Substitutions in a minibinder against FlhC

The binder covers a surface of FlhC, a flagellar transcriptional regulator from Cupriavidus metallidurans, that combines exposed faces of helices with a stretch rich in proline and basic residues near the C-terminus. All structures and binding effects here are computed predictions, not measurements.

Target sequence: MTTRKSVLREVEEFRLAVELVELGARLQVLESEVAISRDRLTRLYKELRGVSPPKGQLPSSPEWFLTWRPNVHASLFLSAYRFLMAQGKQSRIRCIVSAYRLYVEHISLIGEDLTLSFTRAWTMLRFLDSGTLVSSTCKCCGGSFVRHKYDLQTNFVCGLCAPPPRAAKGKKLATSAEPFVVPEDLQQTISIEPAAMNRPKDAPLRRMGSLKP

Starting binder sequence (93 residues): MEMIREIEDKLVDRMDHALAYVEDLAEVLEAVEHYAAKLRPLYGRHPAVKDELDEQLEAFREYVRAGDGTLDREEFDAFADERIARMRRAIRR

A model of the two together, with the target as the first chain:
Amino acid sequence: MTTRKSVLREVEEFRLAVELVELGARLQVLESEVAISRDRLTRLYKELRGVSPPKGQLPSSPEWFLTWRPNVHASLFLSAYRFLMAQGKQSRIRCIVSAYRLYVEHISLIGEDLTLSFTRAWTMLRFLDSGTLVSSTCKCCGGSFVRHKYDLQTNFVCGLCAPPPRAAKGKKLATSAEPFVVPEDLQQTISIEPAAMNRPKDAPLRRMGSLKP
Amino acid sequence: MEMIREIEDKLVDRMDHALAYVEDLAEVLEAVEHYAAKLRPLYGRHPAVKDELDEQLEAFREYVRAGDGTLDREEFDAFADERIARMRRAIRR
């Protein structure tokens, strides 16, 4: 047999597993995406999080993604995912990770609460794969958005371009029964800056772009 | 303000800020591509805003390609200020 498990391949599997745990992925997501035993993933999870992996089923309701705020958040993630997949430079799981980091950064820039956990973003893609959910291109903005398979409307406009009346009232959307807590390490990773910003510095080089008389 | 336009405005502000620290044309290109990667995948971009942002990002790339790798701070700042202003105007319309 010429296909032996490479030490370097195993290192890459563990690196992926660490990254997924840091993004808040549930154990079932890890089992699906990395070739590491459940026992080893459970130990890794506990080392990184300080607690055992949560028990219970993954969120399984496709209808959650159809309420306004979850739909907006899922659709932002989907657009980023589709863009990265179209570049052809990364594996599918790497595109999922990169798209989720983009989604988190985009939402955090405007001070909004994260509605979409990594596990829900991953699960949404499985619903799309199975055909339980479908996506359309918004006729107004051109962005991809998630919709119901049996939606018979012919004018597909996303919830960003045509928000429902409840969104205008600012009411809090229904969420899952479990609290969603932003993983602490997401805050450190969402500010990926270019090299110029990572240099130790006393003050910015002066430019005319700041507020000047 | 629309959610996407607010995100775009914040990203352009961060790009402008990063460009204040660049020391050569390689760093200009790195900063531009960094923020282009964050701007281009945004859901819900209006076609006119998308086209303007893509045009201004390309203008930065052309500036880098036309140069010899060194950065003339005064010349670059004047160039960048106009590109950033055009991006902001498109987003805020």

Each round makes substitutions in the parent sequence, meaning the best binder so far, and is judged against it.

1. Is R14K, in helix 1, expected to increase the binder's affinity for the target? Result: No; essentially no change is expected. Like arginine, lysine rests against target Leu109 and forms a salt bridge with target Glu193. Both have a long hydrocarbon stem and a positive tip, which probably lets one stand in for the other. The parent sequence stays.

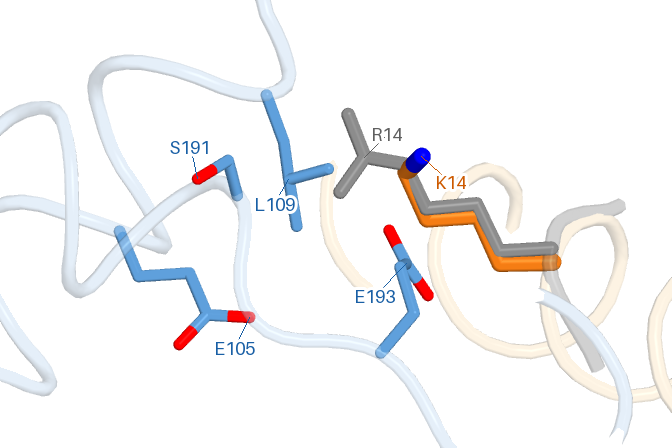
R14K near target Leu109 and Glu193, with the old side chain gray, the new one orange and target residues blue. In every panel, a dashed line is a polar contact in that particular model; a bond that most other predictions lack is treated as absent in the text.

2. What verdict would you give E6W in helix 1 plus R73Y in helix 4? Result: Unfavourable; predicted binding falls sharply. Binder Glu6 lies against target Ile110 in the parent, while binder Arg73 only grazes target Arg206 and Arg207. The variant cannot be placed reliably, so its contacts are unknown. The bulky rings may fit poorly, but neither can be blamed alone, and both are dropped.

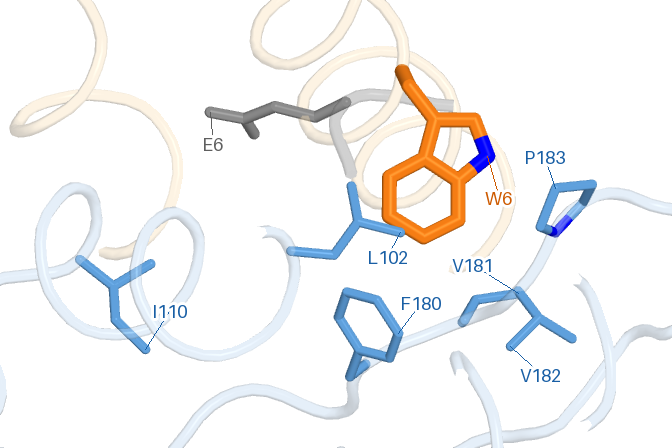
E6W with target Leu102, Ile110 and Phe180 to Pro183.

3. Classify the effect on affinity of R14K with V22A, in the loop after helix 1: enhancing, neutral, or detrimental? Result: Neutral, as predicted here. Binder Lys14 still meets target Leu109, this time without the bridge to Glu193. Alanine, like valine, only brushes target Ala196, so there seems little to lose by shortening it. The pair is not kept.

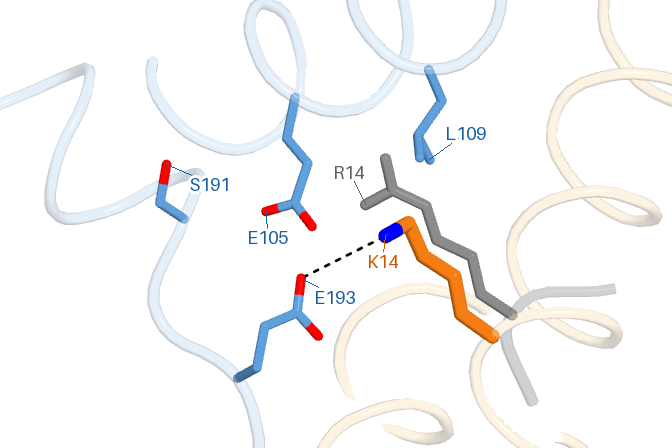
R14K with target Glu105, Leu109, Ser191 and Glu193.

4. With V22A and, in helix 2, R40G, does the binder become less sticky toward the target? Result: No, it is predicted to become slightly stickier. Binder Ala22 lightly touches target Arg199 as well as Ala196, and Gly40 gives up most of arginine's contact with target Phe83. Next door, binder Pro41 gains a backbone hydrogen bond to target Ser79. Smaller side chains may let the backbone settle, though the credit cannot be divided. Both substitutions enter the parent sequence.

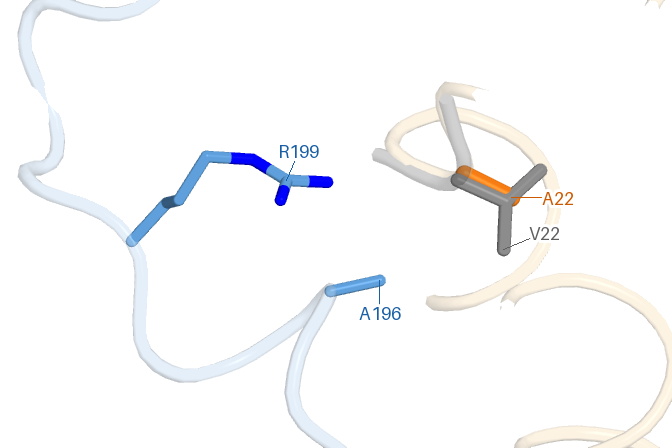
V22A with target Ala196 and Arg199.

5. In what direction, if any, would E23Q in the loop, E30V in helix 2 and D81N in helix 4 move binding? Result: No direction; predicted binding stays about level. Binder Gln23 and Asn81 replace salt bridges to target Arg199 and Arg207 with hydrogen bonds, and Asn81 also reaches target Ser210. Binder Val30 stays against target Pro194 but cannot make glutamate's hydrogen bond to the Ala195 backbone. Uncharged replacements appear tolerable as a set, but none is adopted.

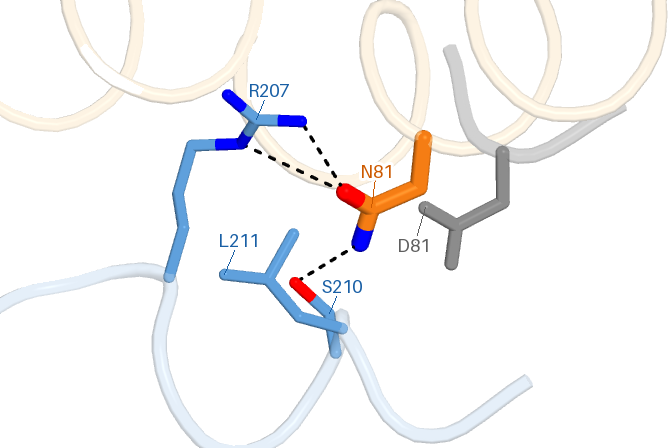
D81N with target Arg207, Ser210 and Leu211.

6. Is R14K expected to increase affinity now that the parent carries V22A and R40G? Result: No; little change is expected. Lysine keeps the contact with target Leu109 and loses the salt bridge to Glu193, suggesting that this bridge is dispensable. The binder retains Arg14.

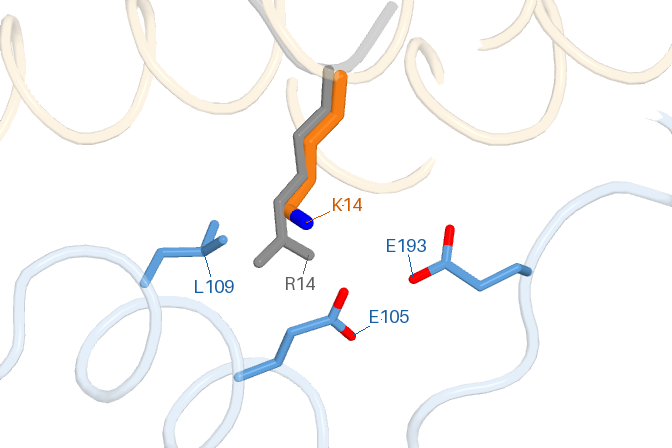
R14K with target Glu105, Leu109 and Glu193.

7. What verdict would you give A20D, late in helix 1, together with A22T? Result: Unfavourable; predicted binding goes down. In the parent, Ala20 skims target Leu205 to Arg207, and Ala22 skims target Ala196 and Arg199. Neither replacement holds a lasting contact. The binder shifts, and its His17 and Ala18 leave target Met197. Larger, more polar groups may suit this corner poorly, although their separate effects are unknown. Both alanines stay.

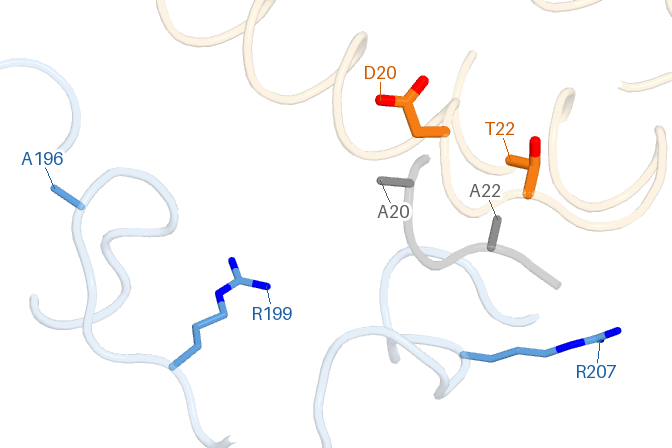
A20D and A22T with target Ala196, Arg199 and Arg207.

8. Classify the effect of E23R on affinity: enhancing, neutral, or detrimental? Result: Slightly enhancing, in the prediction. Binder Glu23 forms a salt bridge with target Arg199, whereas arginine puts a like charge beside it. Yet Arg23 lies along both target Arg199 and Leu205, and binder Tyr21 regains contact with target Met197. The added packing plausibly outweighs the repulsion. E23R joins the parent sequence.

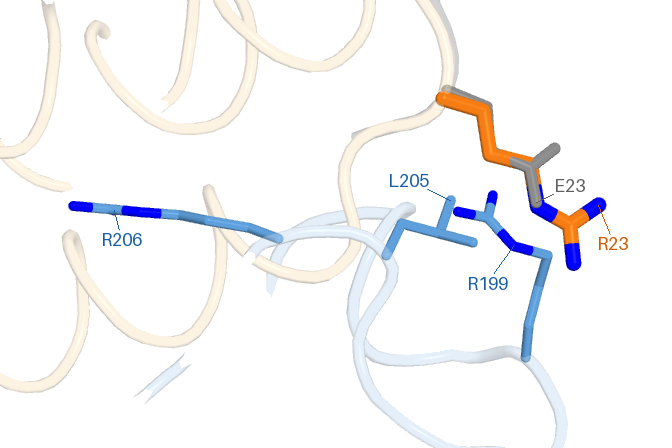
E23R with target Arg199, Leu205 and Arg206.

9. With E30L, does the binder become less sticky toward the target? Result: Yes, it is predicted to be slightly less sticky. Binder Glu30 rests on target Pro194 and Ala195 and hydrogen-bonds to the latter's backbone, while leucine makes no consistent contact. Valine kept the Pro194 contact in the neutral set of round 5, so lost packing may matter here alongside the lost bond. Glu30 stays.

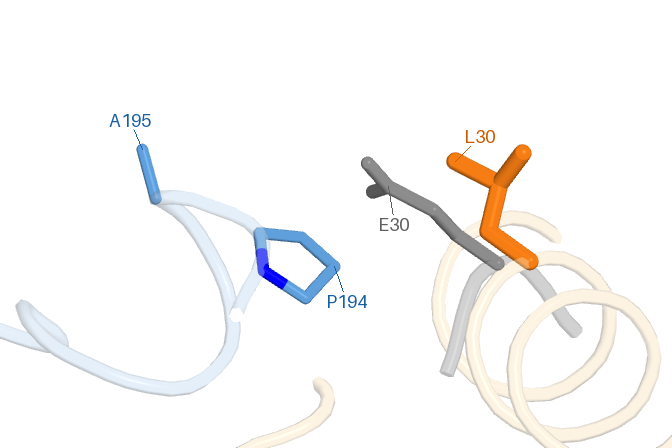
E30L with target Pro194 and Ala195.

10. In what direction, if any, would Y21H in helix 1, with H34E and P41R in helix 2, move binding? Result: Steeply downward, by prediction. In the parent, Tyr21 spreads across target Ala196, Met197, Lys201, Ala203 and Pro204. Binder His34 lies on target Glu193 and Pro194, and binder Pro41 on target Ala80 and Phe83. No dependable arrangement emerges for the variant. A smaller ring, an acid beside Glu193 and a bulky charge on a nonpolar patch are all possible causes. All are discarded.

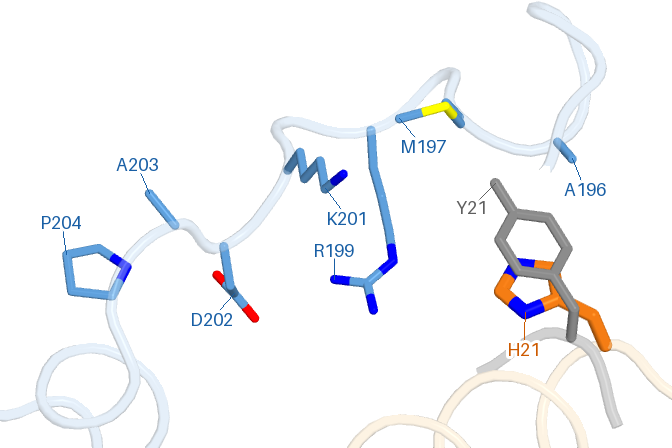
Y21H with target Ala196, Met197, Arg199 and Lys201 to Pro204.

11. Is R23D expected to increase the binder's affinity? Result: No; a decrease is expected. Aspartate restores the salt bridge to target Arg199 but lacks arginine's packing against Arg199 and Leu205. Binder Ala20 also loses its backbone hydrogen bonds to target Leu205 and Arg206. Together with round 8, this suggests that reach matters more here than opposite charge. Arg23 stays.

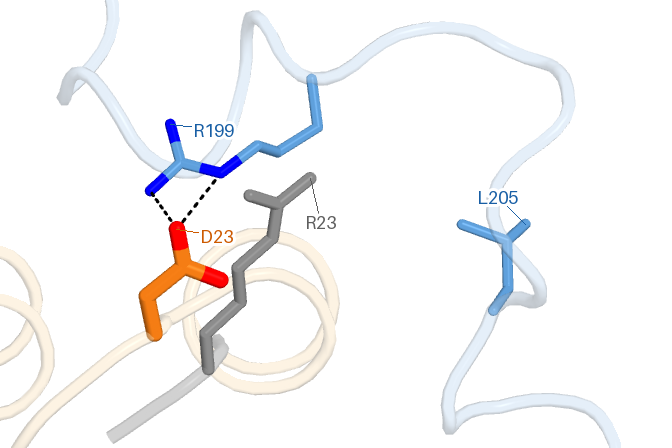
R23D with target Arg199 and Leu205.

12. What verdict would you give E6R, R23D and H34R together? Result: Neutral; predicted binding is about flat. Binder Arg6 keeps the contact with target Ile110, adding a hydrogen bond to its backbone and a salt bridge to target Glu112. The binder shifts, and its Asp23 and Arg34 have no stable target partners. Gains at position 6 may offset the losses, but E6R is never tested alone. The parent sequence stands.

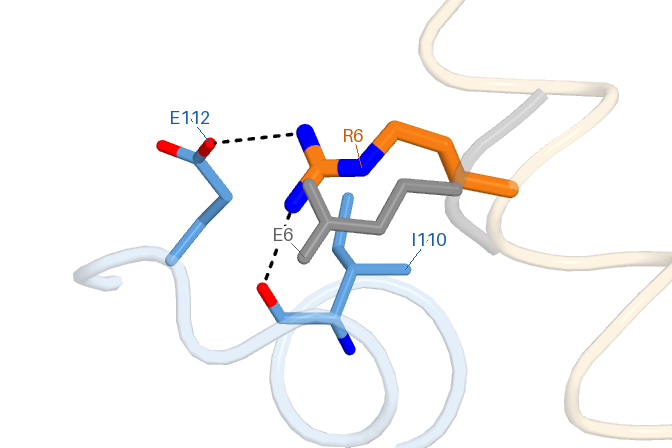
E6R with target Ile110 and Glu112.

13. Classify M15L in helix 1, R45L in helix 2 and D77N in helix 4, taken together: enhancing, neutral, or detrimental? Result: Enhancing; predicted affinity rises. Binder Arg45 hardly reaches target Cys141, whereas Leu45 nestles against target Ser75, Leu76 and Phe145, a largely nonpolar patch suited to leucine. Binder position 15 has no regular target contact before or after, and Asn77 stays against target Arg206 without aspartate's salt bridge. The contacts point toward Leu45, but no variant isolates it. All three enter the parent sequence.

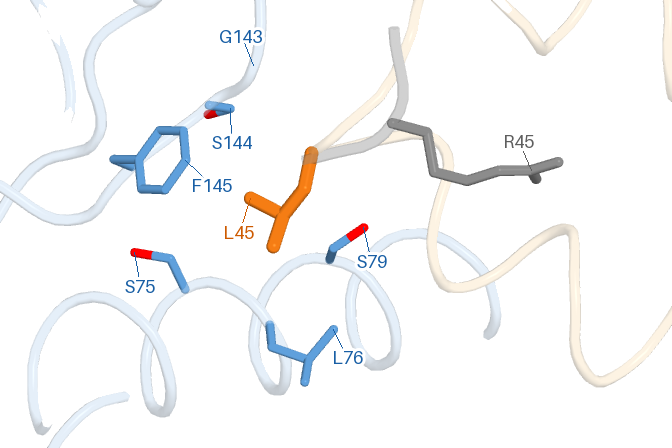
R45L with target Ser75, Leu76 and Phe145, the old binder overlaid on the new pose.

14. With A31Y, in helix 2, does the binder become less sticky? Result: No, it is predicted to be about equally sticky. Alanine just reaches target Pro194, while tyrosine covers Pro194, Ala196 and Met197. Binder His17 meanwhile loses target Met197, so the ring may redistribute packing more than add to it. Ala31 stays.

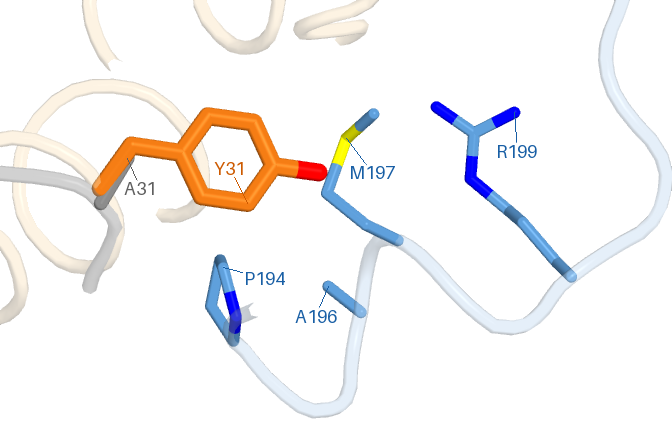
A31Y with target Pro194, Ala196, Met197 and Arg199.

15. In what direction, if any, would D16G in helix 1, Y43I in helix 2 and R73N move binding? Result: No direction; predicted binding roughly stays put. Glycine removes binder Asp16's salt bridge to target Arg206. Binder Asn73 hydrogen-bonds to that arginine in place of Arg73's contacts with target Leu205, and position 43 remains marginal to target Ser79. A new salt bridge from binder Asp13 to target Lys212 may help compensate. The set is not adopted.

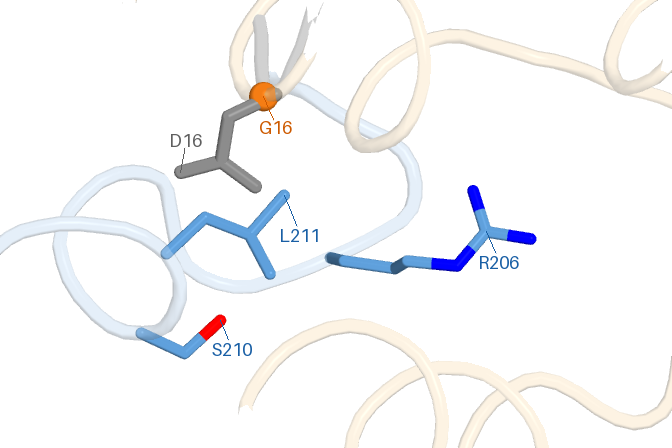
D16G with target Arg206, Ser210 and Leu211.

16. Is G40E with N77D expected to increase affinity? Result: No; no real change is expected. Binder Glu40 meets target Phe83 more fully than glycine does, and Asp77 trades asparagine's contact with target Arg206 for packing and a salt bridge with Arg207. Losses elsewhere, including binder Lys10's contact with target Ile110, may cancel these gains. The parent sequence is unchanged.

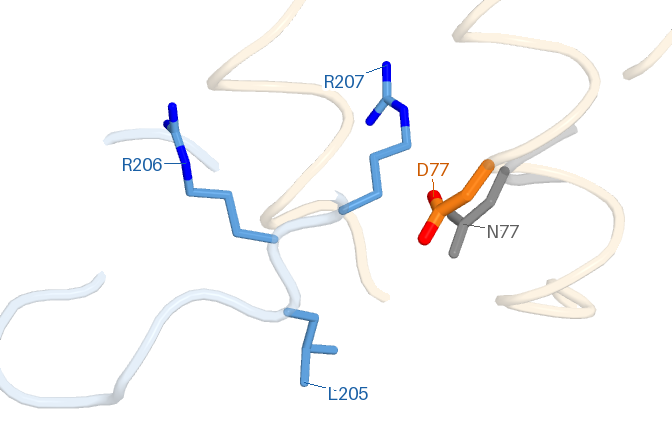
N77D with target Leu205, Arg206 and Arg207.

The best design overall comes from round 13. It carries M15L, V22A, E23R, R40G, R45L and D77N, and is predicted to bind far better than the start, with a confidently modelled interface.

Final binder sequence: MEMIREIEDKLVDRLDHALAYARDLAEVLEAVEHYAAKLGPLYGLHPAVKDELDEQLEAFREYVRAGDGTLDREEFNAFADERIARMRRAIRR

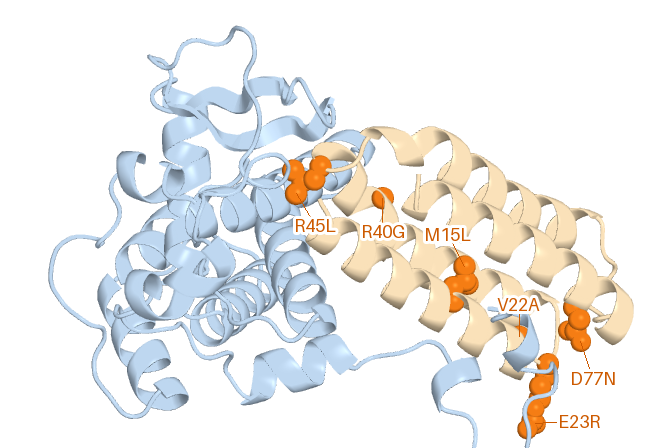
The final complex, with the target pale blue, the binder pale orange and side chains that differ from the start as orange spheres.

On the helical face of FlhC, the predictions favour nonpolar packing. Binder Met3, Ile7 and Leu11 cover the region around target Leu109 and Ile110, and either arginine or lysine serves at binder position 14. Binder Pro41 fits against target Ala80 and Phe83, and Leu45 against target Leu76 and Phe145, although support for those choices comes from combined substitutions.

Along the target's C-terminal stretch, the predictions favour small residues at binder positions 20 and 22, a broad ring like tyrosine at 21, a long side chain like arginine at 23, and glutamate over leucine at 30. Of these, only 23 and 30 are tested singly. The predictions argue against aspartate alone at 23, larger polar groups at 20 and 22 together, large aromatics at 6 and 73 together, and the combination of Y21H, H34E and P41R. Several salt bridges come and go with little predicted effect, so close packing and backbone hydrogen bonds appear better guides on this surface than charge matching alone.